# Side-chain swaps in a nanobody against BolA-like protein 3

The target is BolA-like protein 3 from Heterotrichida: MALRIFRLVRSFSIELRVIEKIKKNLDDNAKIDVVDLSGGCGAMLQIKVSSDKFKGLTVVQQHRLVNKCIEGEDLHGFRLETSSLS

The starting nanobody, numbered sequentially, is: QVQLVESGGGLVQAGASLRLSCAASGSISPSDIIVMGWYRQAPGKQRELVAAIERATGATNYADSVKGRFTISRDRAKNMVYLQMNSLKPEDTAVYYCNFLAVSPRRVIYSWGQGTQVTVSS

Backbone model:
Amino acid sequence: MALRIFRLVRSFSIELRVIEKIKKNLDDNAKIDVVDLSGGCGAMLQIKVSSDKFKGLTVVQQHRLVNKCIEGEDLHGFRLETSSLS
Amino acid sequence: QVQLVESGGGLVQAGASLRLSCAASGSISPSDIIVMGWYRQAPGKQRELVAAIERATGATNYADSVKGRFTISRDRAKNMVYLQMNSLKPEDTAVYYCNFLAVSPRRVIYSWGQGTQVTVSS
């Protein structure tokens, strides 16, 4: 369902793939903001995720969930910021 | 930060019309917005796509249940998306959320609004 909107996008970047995996494997309703901190070479990403699935979890547990969603990507490095929506 | 705000919801009788609006504010340029959409969620159900529009081309996609009754549109110069809802039915009752996908050379943002309630009575 959410993938239908992404079918209107003509290309996929690493940022889009990260967002798609988080939507699919964690929370289709998450707010996600991905920034390339490395000047466009993809060596370091800042990944911010807000999700109700994080309610009641420690920061370490929240980060573990996001890491699990994206572990199949060829990411050089990244920083996580997570929060619950409520 | 990017903030999405929906408006235009309310209580109406079956057969009536409503127009929803969604404004995005914050660090987001209209030219970065790729796709804008409307989703809805009724109590106890999963959130479902209602309509989506690609900002640059105007290409649209609609759920089968709303084709012919709902029209999505956008203001290309502004961070605005609209949903014209005609011939409303009780089954259209839900919280309606707007959603933007914005893409720039170094940033991708996928965000949701807080929602606006639409209630259609028989």
């Amino acid at each position: 369902m959410a993938l239908r909107i992404f079918r209107l996008v003509r290309s996929f970047s690493i940022e889009l793939r990260v967002i798609e995996k988080i939507k699919k494997n964690l929370d289709d309703n998450a707010k996600i903001d991905v920034v390339d901190l490395s000047g466009g070479c993809g060596a370091m990403l800042q990944i911010k995720v807000s999700s109700d699935k994080f309610k009641g979890l420690t920061v370490v547990q929240q980060h573990r969930l996001v890491n699990k969603c994206i572990e199949g990507e060829d990411l050089h490095g990244f920083r996580l910021e997570t929060s619950s929506l409520s | 930060q990017v903030q999405l705000v929906e408006s235009g919801g309310g209580l109406v009788q079956a057969g009536a019309s409503l127009r929803l609006s969604c404004a995005a504010s914050g660090s987001i340029s209209p030219s970065d917005i790729i796709v804008m959409g409307w989703y809805r969620q009724a109590p106890g159900k999963q959130r479902e796509l209602v309509a989506a529009i690609e900002r640059a081309t105007g290409a649209t996609n609609y759920a089968d249940s709303v084709k012919g009754r709902f029209t999505i549109s956008r203001d290309r110069a502004k961070n605005m998306v609209y949903l014209q809802m005609n011939s409303l039915k009780p089954e259209d009752t839900a919280v309606y959320y707007c959603n933007f996908l914005a893409v720039s050379p170094r940033r991708v943002i996928y965000s949701w609004g807080q929602g606006t309630q639409v209630t259609v009575s028989s």

All structures and binding effects here are computed, not measured.

## Round 1: V108L

Problem: The binder's Val108, in CDR3, packs against target Glu15, Leu16 and Ile19 and shares a backbone hydrogen bond with target Val34. V108L: keep or toss?

Solution: Toss; predicted binding worsens sharply, and no reliable pose emerges. Leucine is longer and branches farther from the backbone, so it may overfill a snug site.

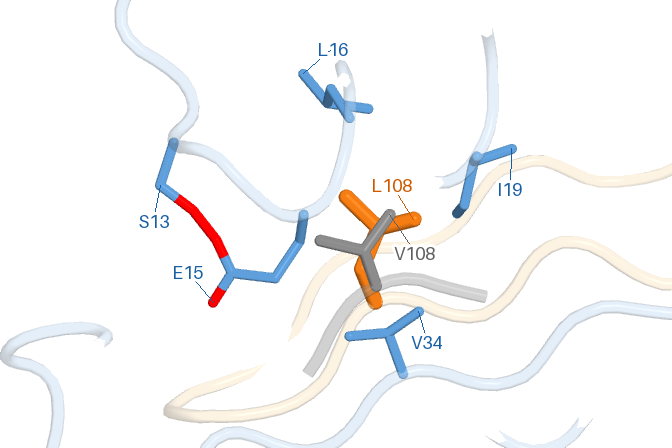
V108L near target Glu15, Leu16, Ile19 and Val34, with the old side chain gray, the new one orange and target residues blue. Only one of the repeated predictions is pictured each time, with dashes for its possible hydrogen bonds; a bond that most other predictions lack is treated as absent in the text.

## Round 2: I109A

Problem: Ile109 in the binder's CDR3 only grazes target Ile32 and Asp33. Does I109A disrupt association?

Solution: Yes, modelled association weakens and the pose becomes uncertain. Such slight contacts hardly explain this; a large nonpolar side chain may support the loop itself.

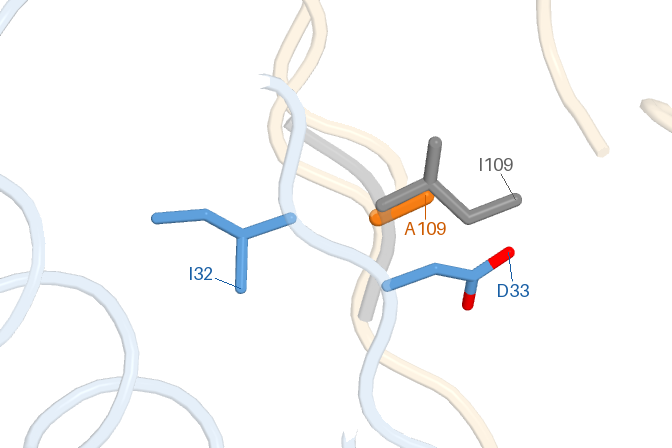
I109A beside target Ile32 and Asp33.

## Round 3: E54S and Y110I

Problem: Binder Glu54 (CDR2) brushes target Leu8. Binder Tyr110 (CDR3) rests against target Phe6, Ile19 and Lys23, with a backbone hydrogen bond to Ile32. Which binds more strongly, E54S with Y110I or the incumbent, the best design so far?

Solution: The incumbent is predicted to be far stronger, and the variant has no dependable pose. Tyrosine's broader contact makes its loss the likelier cause, but this round cannot separate the swaps.

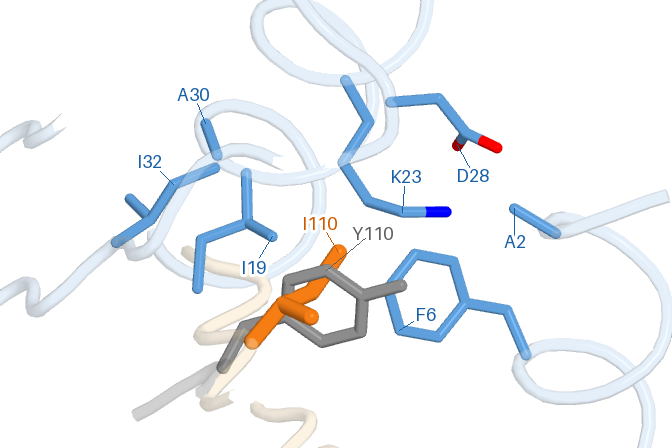
Y110I laid onto the earlier pose, near target Phe6, Ile19, Lys23 and Ile32.

## Round 4: S111T

Problem: Binder Ser111, in CDR3, lightly touches target Lys31. S111T: keep or toss?

Solution: Keep; predicted binding improves, and this becomes the incumbent. Thr111 touches Lys31 just as lightly, so contacts do not explain the gain. Threonine's preference for extended backbones may steady the loop.

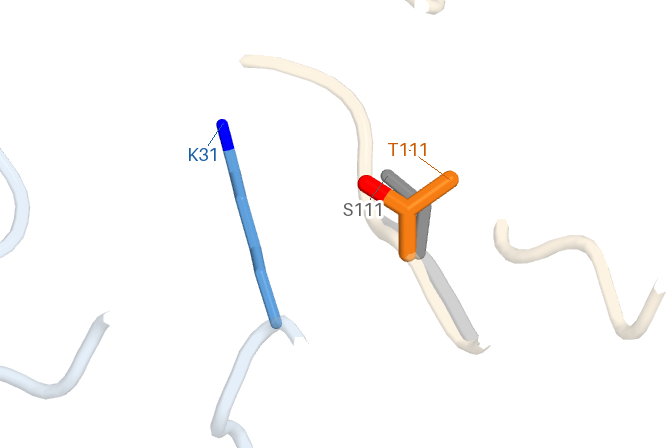
S111T beside target Lys31.

## Round 5: Y110Q

Problem: In the incumbent, binder Tyr110 packs against target Phe6, Ile19 and Lys23, and hydrogen-bonds to Lys23 and the Ile32 backbone. Does Y110Q disrupt association?

Solution: Yes, severely in the model. Gln110 retains both hydrogen bonds but loses Phe6 and Ile19, while binder Val35 moves its contact from target Ile5 to Phe6. Polar bonding apparently cannot replace the ring's nonpolar packing.

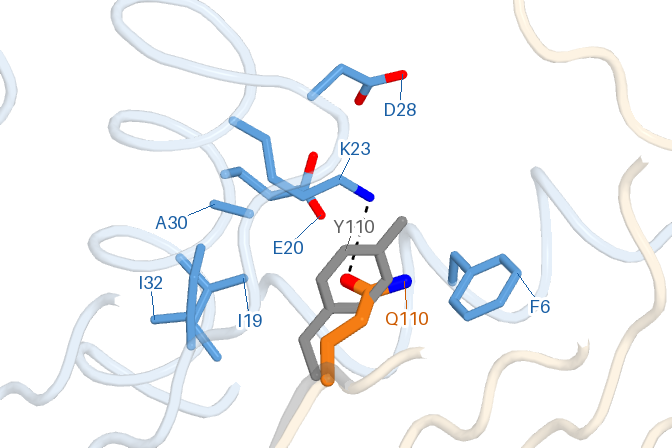
Y110Q with target Phe6, Ile19, Lys23 and Ile32.

## Round 6: N61Q

Problem: Binder Asn61, in CDR2, skims target Met1 and Arg4. How does N61Q rank against the incumbent?

Solution: Their predicted binding is about equal, so the incumbent stays. Gln61 skims target Met1, Ala2 and Leu3, and binder Tyr110 loses contact with target Phe6. A longer amide probably matters little at this loosely touching edge.

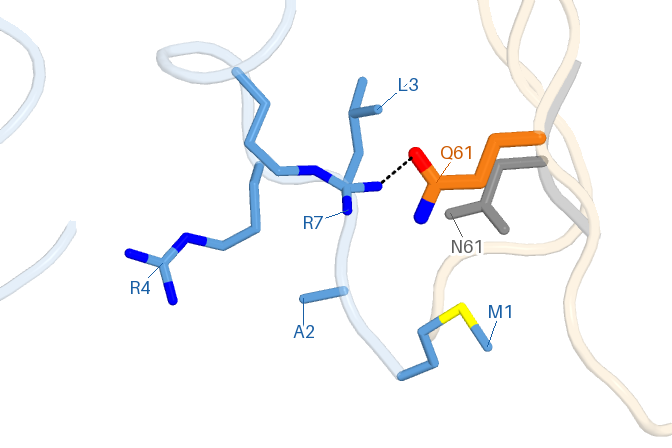
N61Q near target Met1, Ala2, Leu3 and Arg4.

## Round 7: I34L and R107K

Problem: Binder Ile34 (CDR1) contacts target Val9. Binder Arg107 (CDR3) forms a salt bridge with target Asp33 and lies against target Val35. I34L with R107K: keep or toss?

Solution: Toss; computed binding falls steeply, with no trustworthy pose. Lysine preserves the charge but lacks arginine's flat, forked tip, and leucine changes the branching. Either could be responsible.

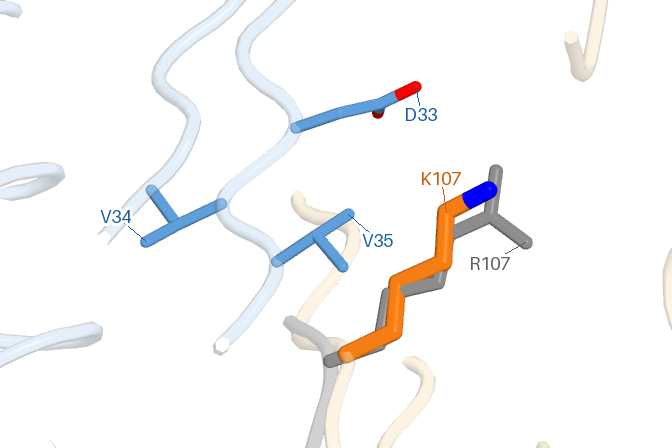
R107K beside target Asp33, Val34 and Val35.

## Round 8: Y110F

Problem: The binder's Tyr110 sets its ring against target Phe6, Ile19 and Lys23 and hydrogen-bonds to Lys23. Does Y110F disrupt association?

Solution: Yes, predicted association weakens, though less than with glutamine. Phe110 keeps its packing on Ile19 and Lys23 and the backbone bond to target Ile32, but loses Phe6 and the Lys23 hydrogen bond. Ring and hydroxyl both seem to contribute.

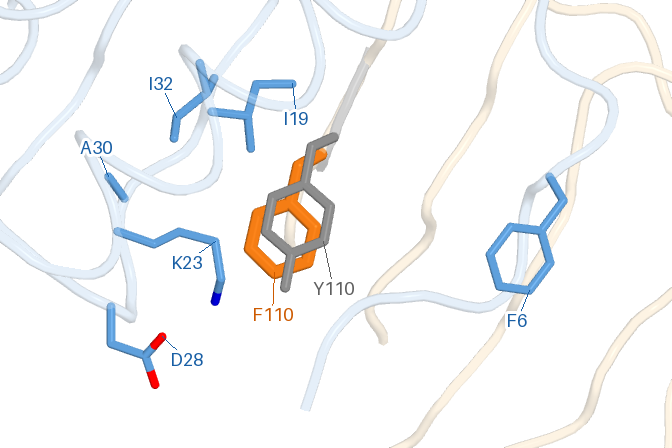
Y110F with target Phe6, Ile19, Lys23 and Ile32.

## Round 9: V108I

Problem: Binder Val108 nestles against the target's helical Glu15, Leu16 and Ile19. Which binds more strongly, V108I or the incumbent?

Solution: The incumbent is predicted to bind more strongly. Ile108 keeps those contacts and the backbone bond to target Val34. Sharing valine's branching may explain why it fares better than leucine, while its extra carbon may still crowd the site.

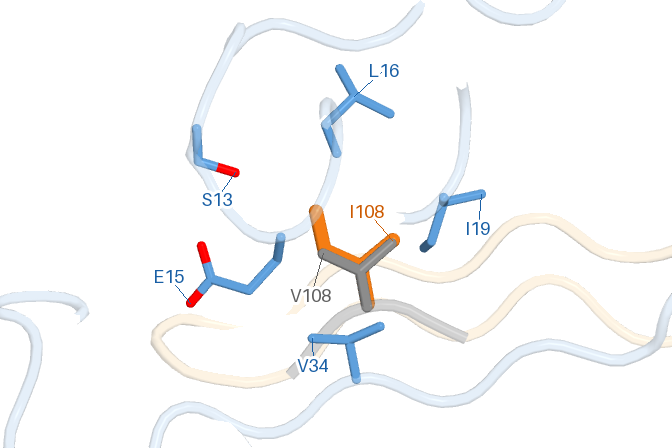
V108I against target Glu15, Leu16, Ile19 and Val34.

## Round 10: R107L

Problem: Binder Arg107 pairs with target Asp33 and packs against target Val35. R107L: keep or toss?

Solution: Toss; predicted binding is much worse, and the pose is unresolved. Leucine cannot form a salt bridge, which suggests that nonpolar packing alone is insufficient here.

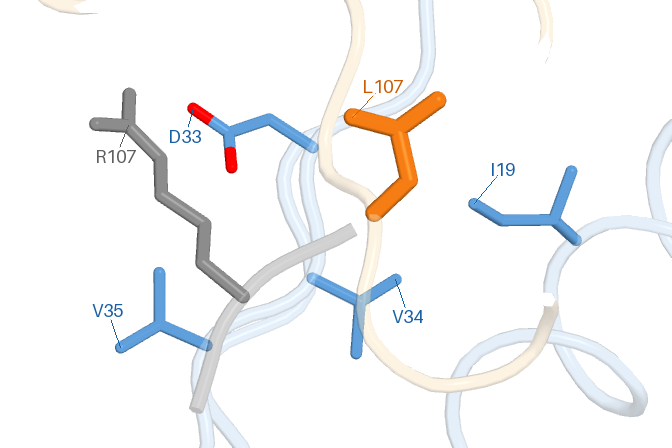
R107L laid onto the earlier pose, beside target Asp33 and Val35.

## Round 11: V108K

Problem: Binder Val108 touches target Glu15 as well as the nonpolar Leu16 and Ile19. Does V108K disrupt association?

Solution: Yes, modelled association suffers badly, leaving no credible pose. Lysine could in principle pair with Glu15, but a long, charged chain probably fits this tight, largely nonpolar site poorly.

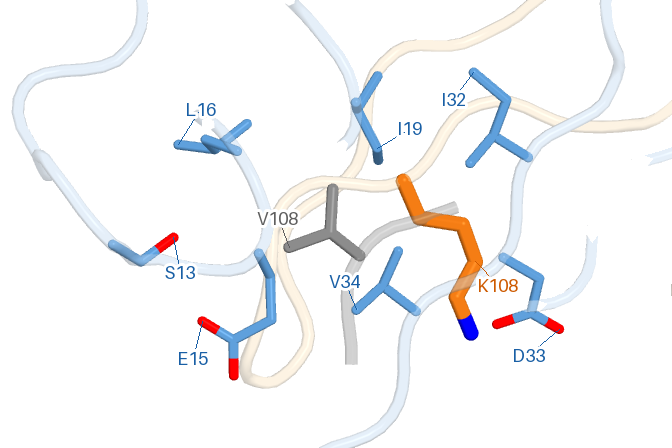
V108K laid onto the earlier pose, near target Glu15, Leu16 and Ile19.

## Round 12: T111Y

Problem: Binder Thr111 makes only glancing contact with target Lys31. How does T111Y rank against the incumbent?

Solution: The incumbent leads by a wide margin in predicted binding, and the variant cannot be placed reliably. Serine and threonine both fit here, so a bulky ring may crowd its neighbours or distort the loop.

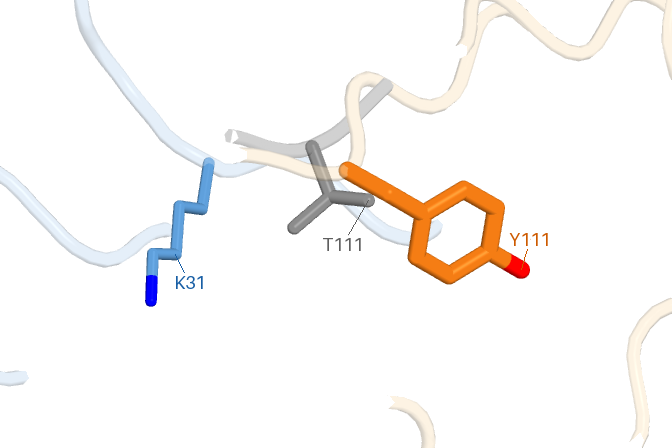
T111Y laid onto the earlier pose, beside target Lys31.

## Round 13: L101F and Y110G

Problem: In CDR3, binder Leu101 contacts target Ile5 and Phe6, while binder Tyr110 engages target Phe6, Ile19, Lys23 and Ile32. L101F with Y110G: keep or toss?

Solution: Toss; predicted binding worsens and the pose shifts. Gly110 has no stable contact, and Phe101 meets target Val9, Phe12 and Leu16. Binder Arg47 trades target Asn29 for a salt bridge with Glu20. The new contacts apparently fail to replace the old, though neither swap is isolated.

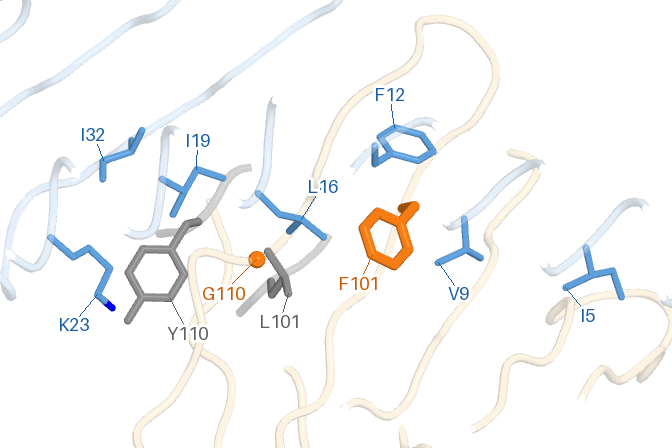
L101F and Y110G with target Val9, Phe12, Leu16, Ile19 and Lys23.

## Round 14: I33E

Problem: Binder Ile33, in CDR1, has no consistent contact with the target. Does I33E disrupt association?

Solution: No, predicted association strengthens, giving a new incumbent that also carries S111T. Glu33 packs against target Val9 and Arg10, forms a salt bridge with Arg10, and hydrogen-bonds to Ser11 and the backbone of both Arg10 and Ser11. Its carboxylate likely suits this loop's positive charge and hydrogen-bond donors. Binder Arg47, Leu49 and Asn61 also gain contacts.

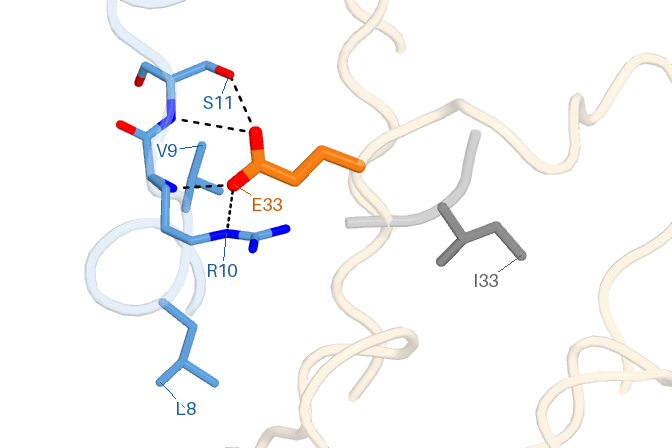
I33E with the old binder laid onto the new pose, near target Val9, Arg10 and Ser11.

## Round 15: I109N

Problem: Binder Ile109 still only brushes target Ile32 and Asp33. Which binds more strongly, I109N or the incumbent?

Solution: The incumbent, by far, according to the prediction; the variant finds no convincing pose. Together with the alanine result, this suggests a need for nonpolar bulk that the sparse contacts do not reveal.

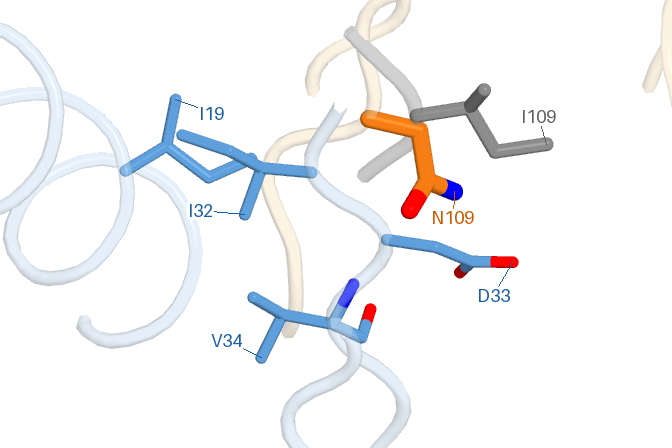
I109N laid onto the earlier pose, beside target Ile32 and Asp33.

## Round 16: V35F and N61L

Problem: Binder Val35 (CDR1) sits against target Ile5 and Leu8, and binder Asn61 now against target Leu3 and Leu8. V35F with N61L: keep or toss?

Solution: Toss; computed binding drops heavily, with no reliable pose. Phenylalanine may be too large against the target's helix, but Leu61 could share the blame.

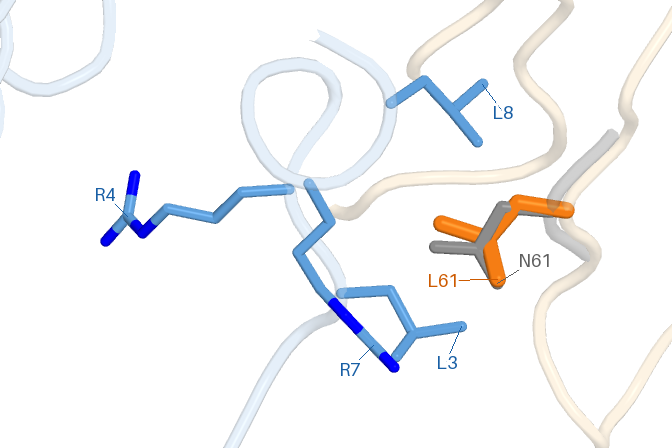
N61L laid onto the earlier pose, near target Leu3 and Leu8.

## Round 17: Y110I

Problem: Binder Tyr110 now packs against target Phe6, Ile19, Lys23 and Ile32, hydrogen-bonding to the last two. Does Y110I alone disrupt association?

Solution: Yes, predicted association is far weaker and the pose is undetermined. Isoleucine probably lacks the reach and flat face to span this patch, and it has no hydroxyl. This swap could by itself account for round 3.

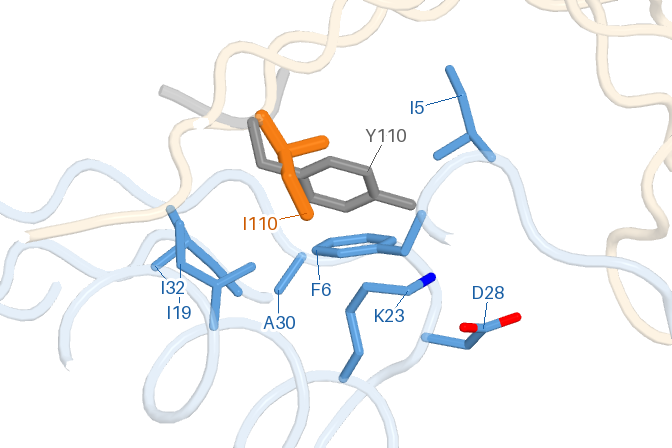
Y110I laid onto the earlier pose, near target Phe6, Ile19, Lys23 and Ile32.

## Round 18: F100I and I109L

Problem: In the binder's CDR3, Phe100 has no lasting target contact, and Ile109 grazes target Ile32 and Asp33. How does F100I with I109L rank against the incumbent?

Solution: The variant is predicted to be stronger and becomes the incumbent. Leu109 packs against Asp33, while Ile100 stays off the target. Binder Arg47 loses a hydrogen bond to target Asn29, and binder Asn99 loses contact with target Ile5. Closer packing or a better-shaped loop may help, but neither swap can claim the credit alone.

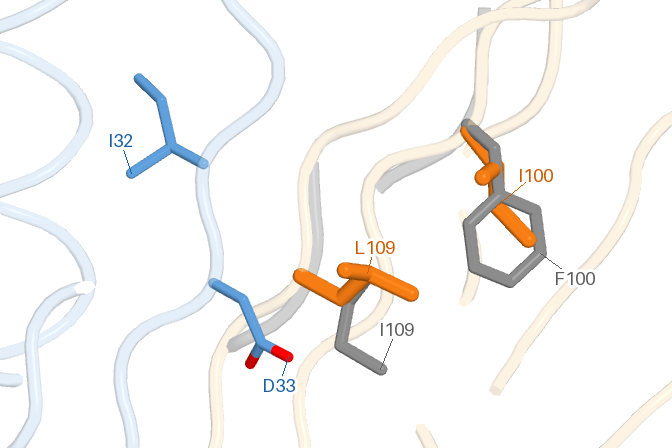
F100I and I109L with target Ile32 and Asp33.

## Round 19: V108G

Problem: Binder Val108 packs against target Glu15, Leu16 and Ile19 while bonding to the target's Val34 backbone. V108G: keep or toss?

Solution: Toss; predicted binding is far worse and the pose shifts. Gly108 keeps only the backbone bond, and binder Glu33 loses its backbone bonds to target Arg10 and Ser11. Emptying the site seems costly, as does overfilling it.

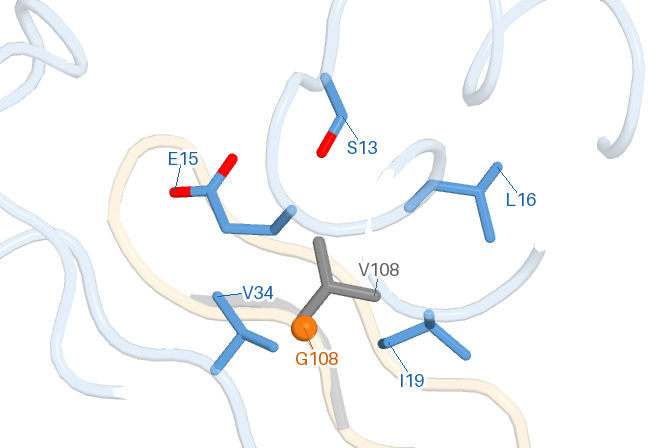
V108G near target Glu15, Leu16, Ile19 and Val34.

## What the target wants

The best design carries I33E, F100I, I109L and S111T. It has a confidently modelled interface and is predicted to bind far better than the start: QVQLVESGGGLVQAGASLRLSCAASGSISPSDEIVMGWYRQAPGKQRELVAAIERATGATNYADSVKGRFTISRDRAKNMVYLQMNSLKPEDTAVYYCNILAVSPRRVLYTWGQGTQVTVSS

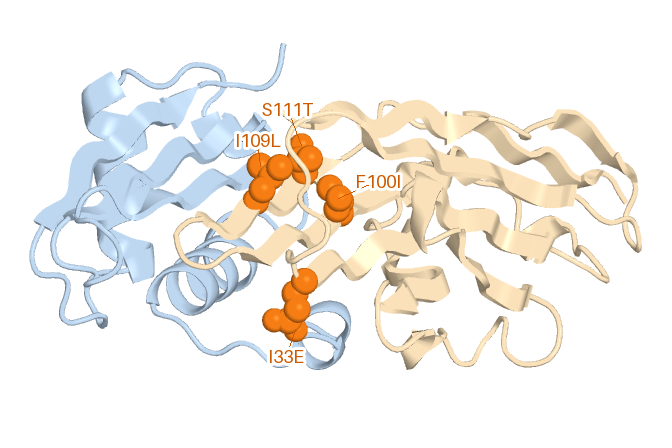
The final complex, with the target pale blue, the binder pale orange and changed side chains as orange spheres.

The predictions favor a CDR3 that runs along the target's strand, with binder Arg106, Val108 and Tyr110 bonding backbone to backbone with target Asp36, Val34 and Ile32. They prefer valine at binder position 108, against target Leu16 and Ile19, and tyrosine at 110, whose ring covers nonpolar residues while its hydroxyl reaches target Lys23. Binder Arg107 supplies the charge partner for target Asp33.

Beside these, the models favor a large nonpolar residue at binder position 109 and a small one, preferably threonine, at 111. In CDR1, glutamate at 33 suits the target's Arg10 and Ser11, although the final model retains its hydrogen bonds without the salt bridge. Binder Val35 and Leu101 add nonpolar packing, though neither is tested alone.

The predictions argue against resizing Val108, stripping Tyr110 of its ring or hydroxyl, removing the charge at 107, placing a small or polar residue at 109, and putting a bulky ring at 111.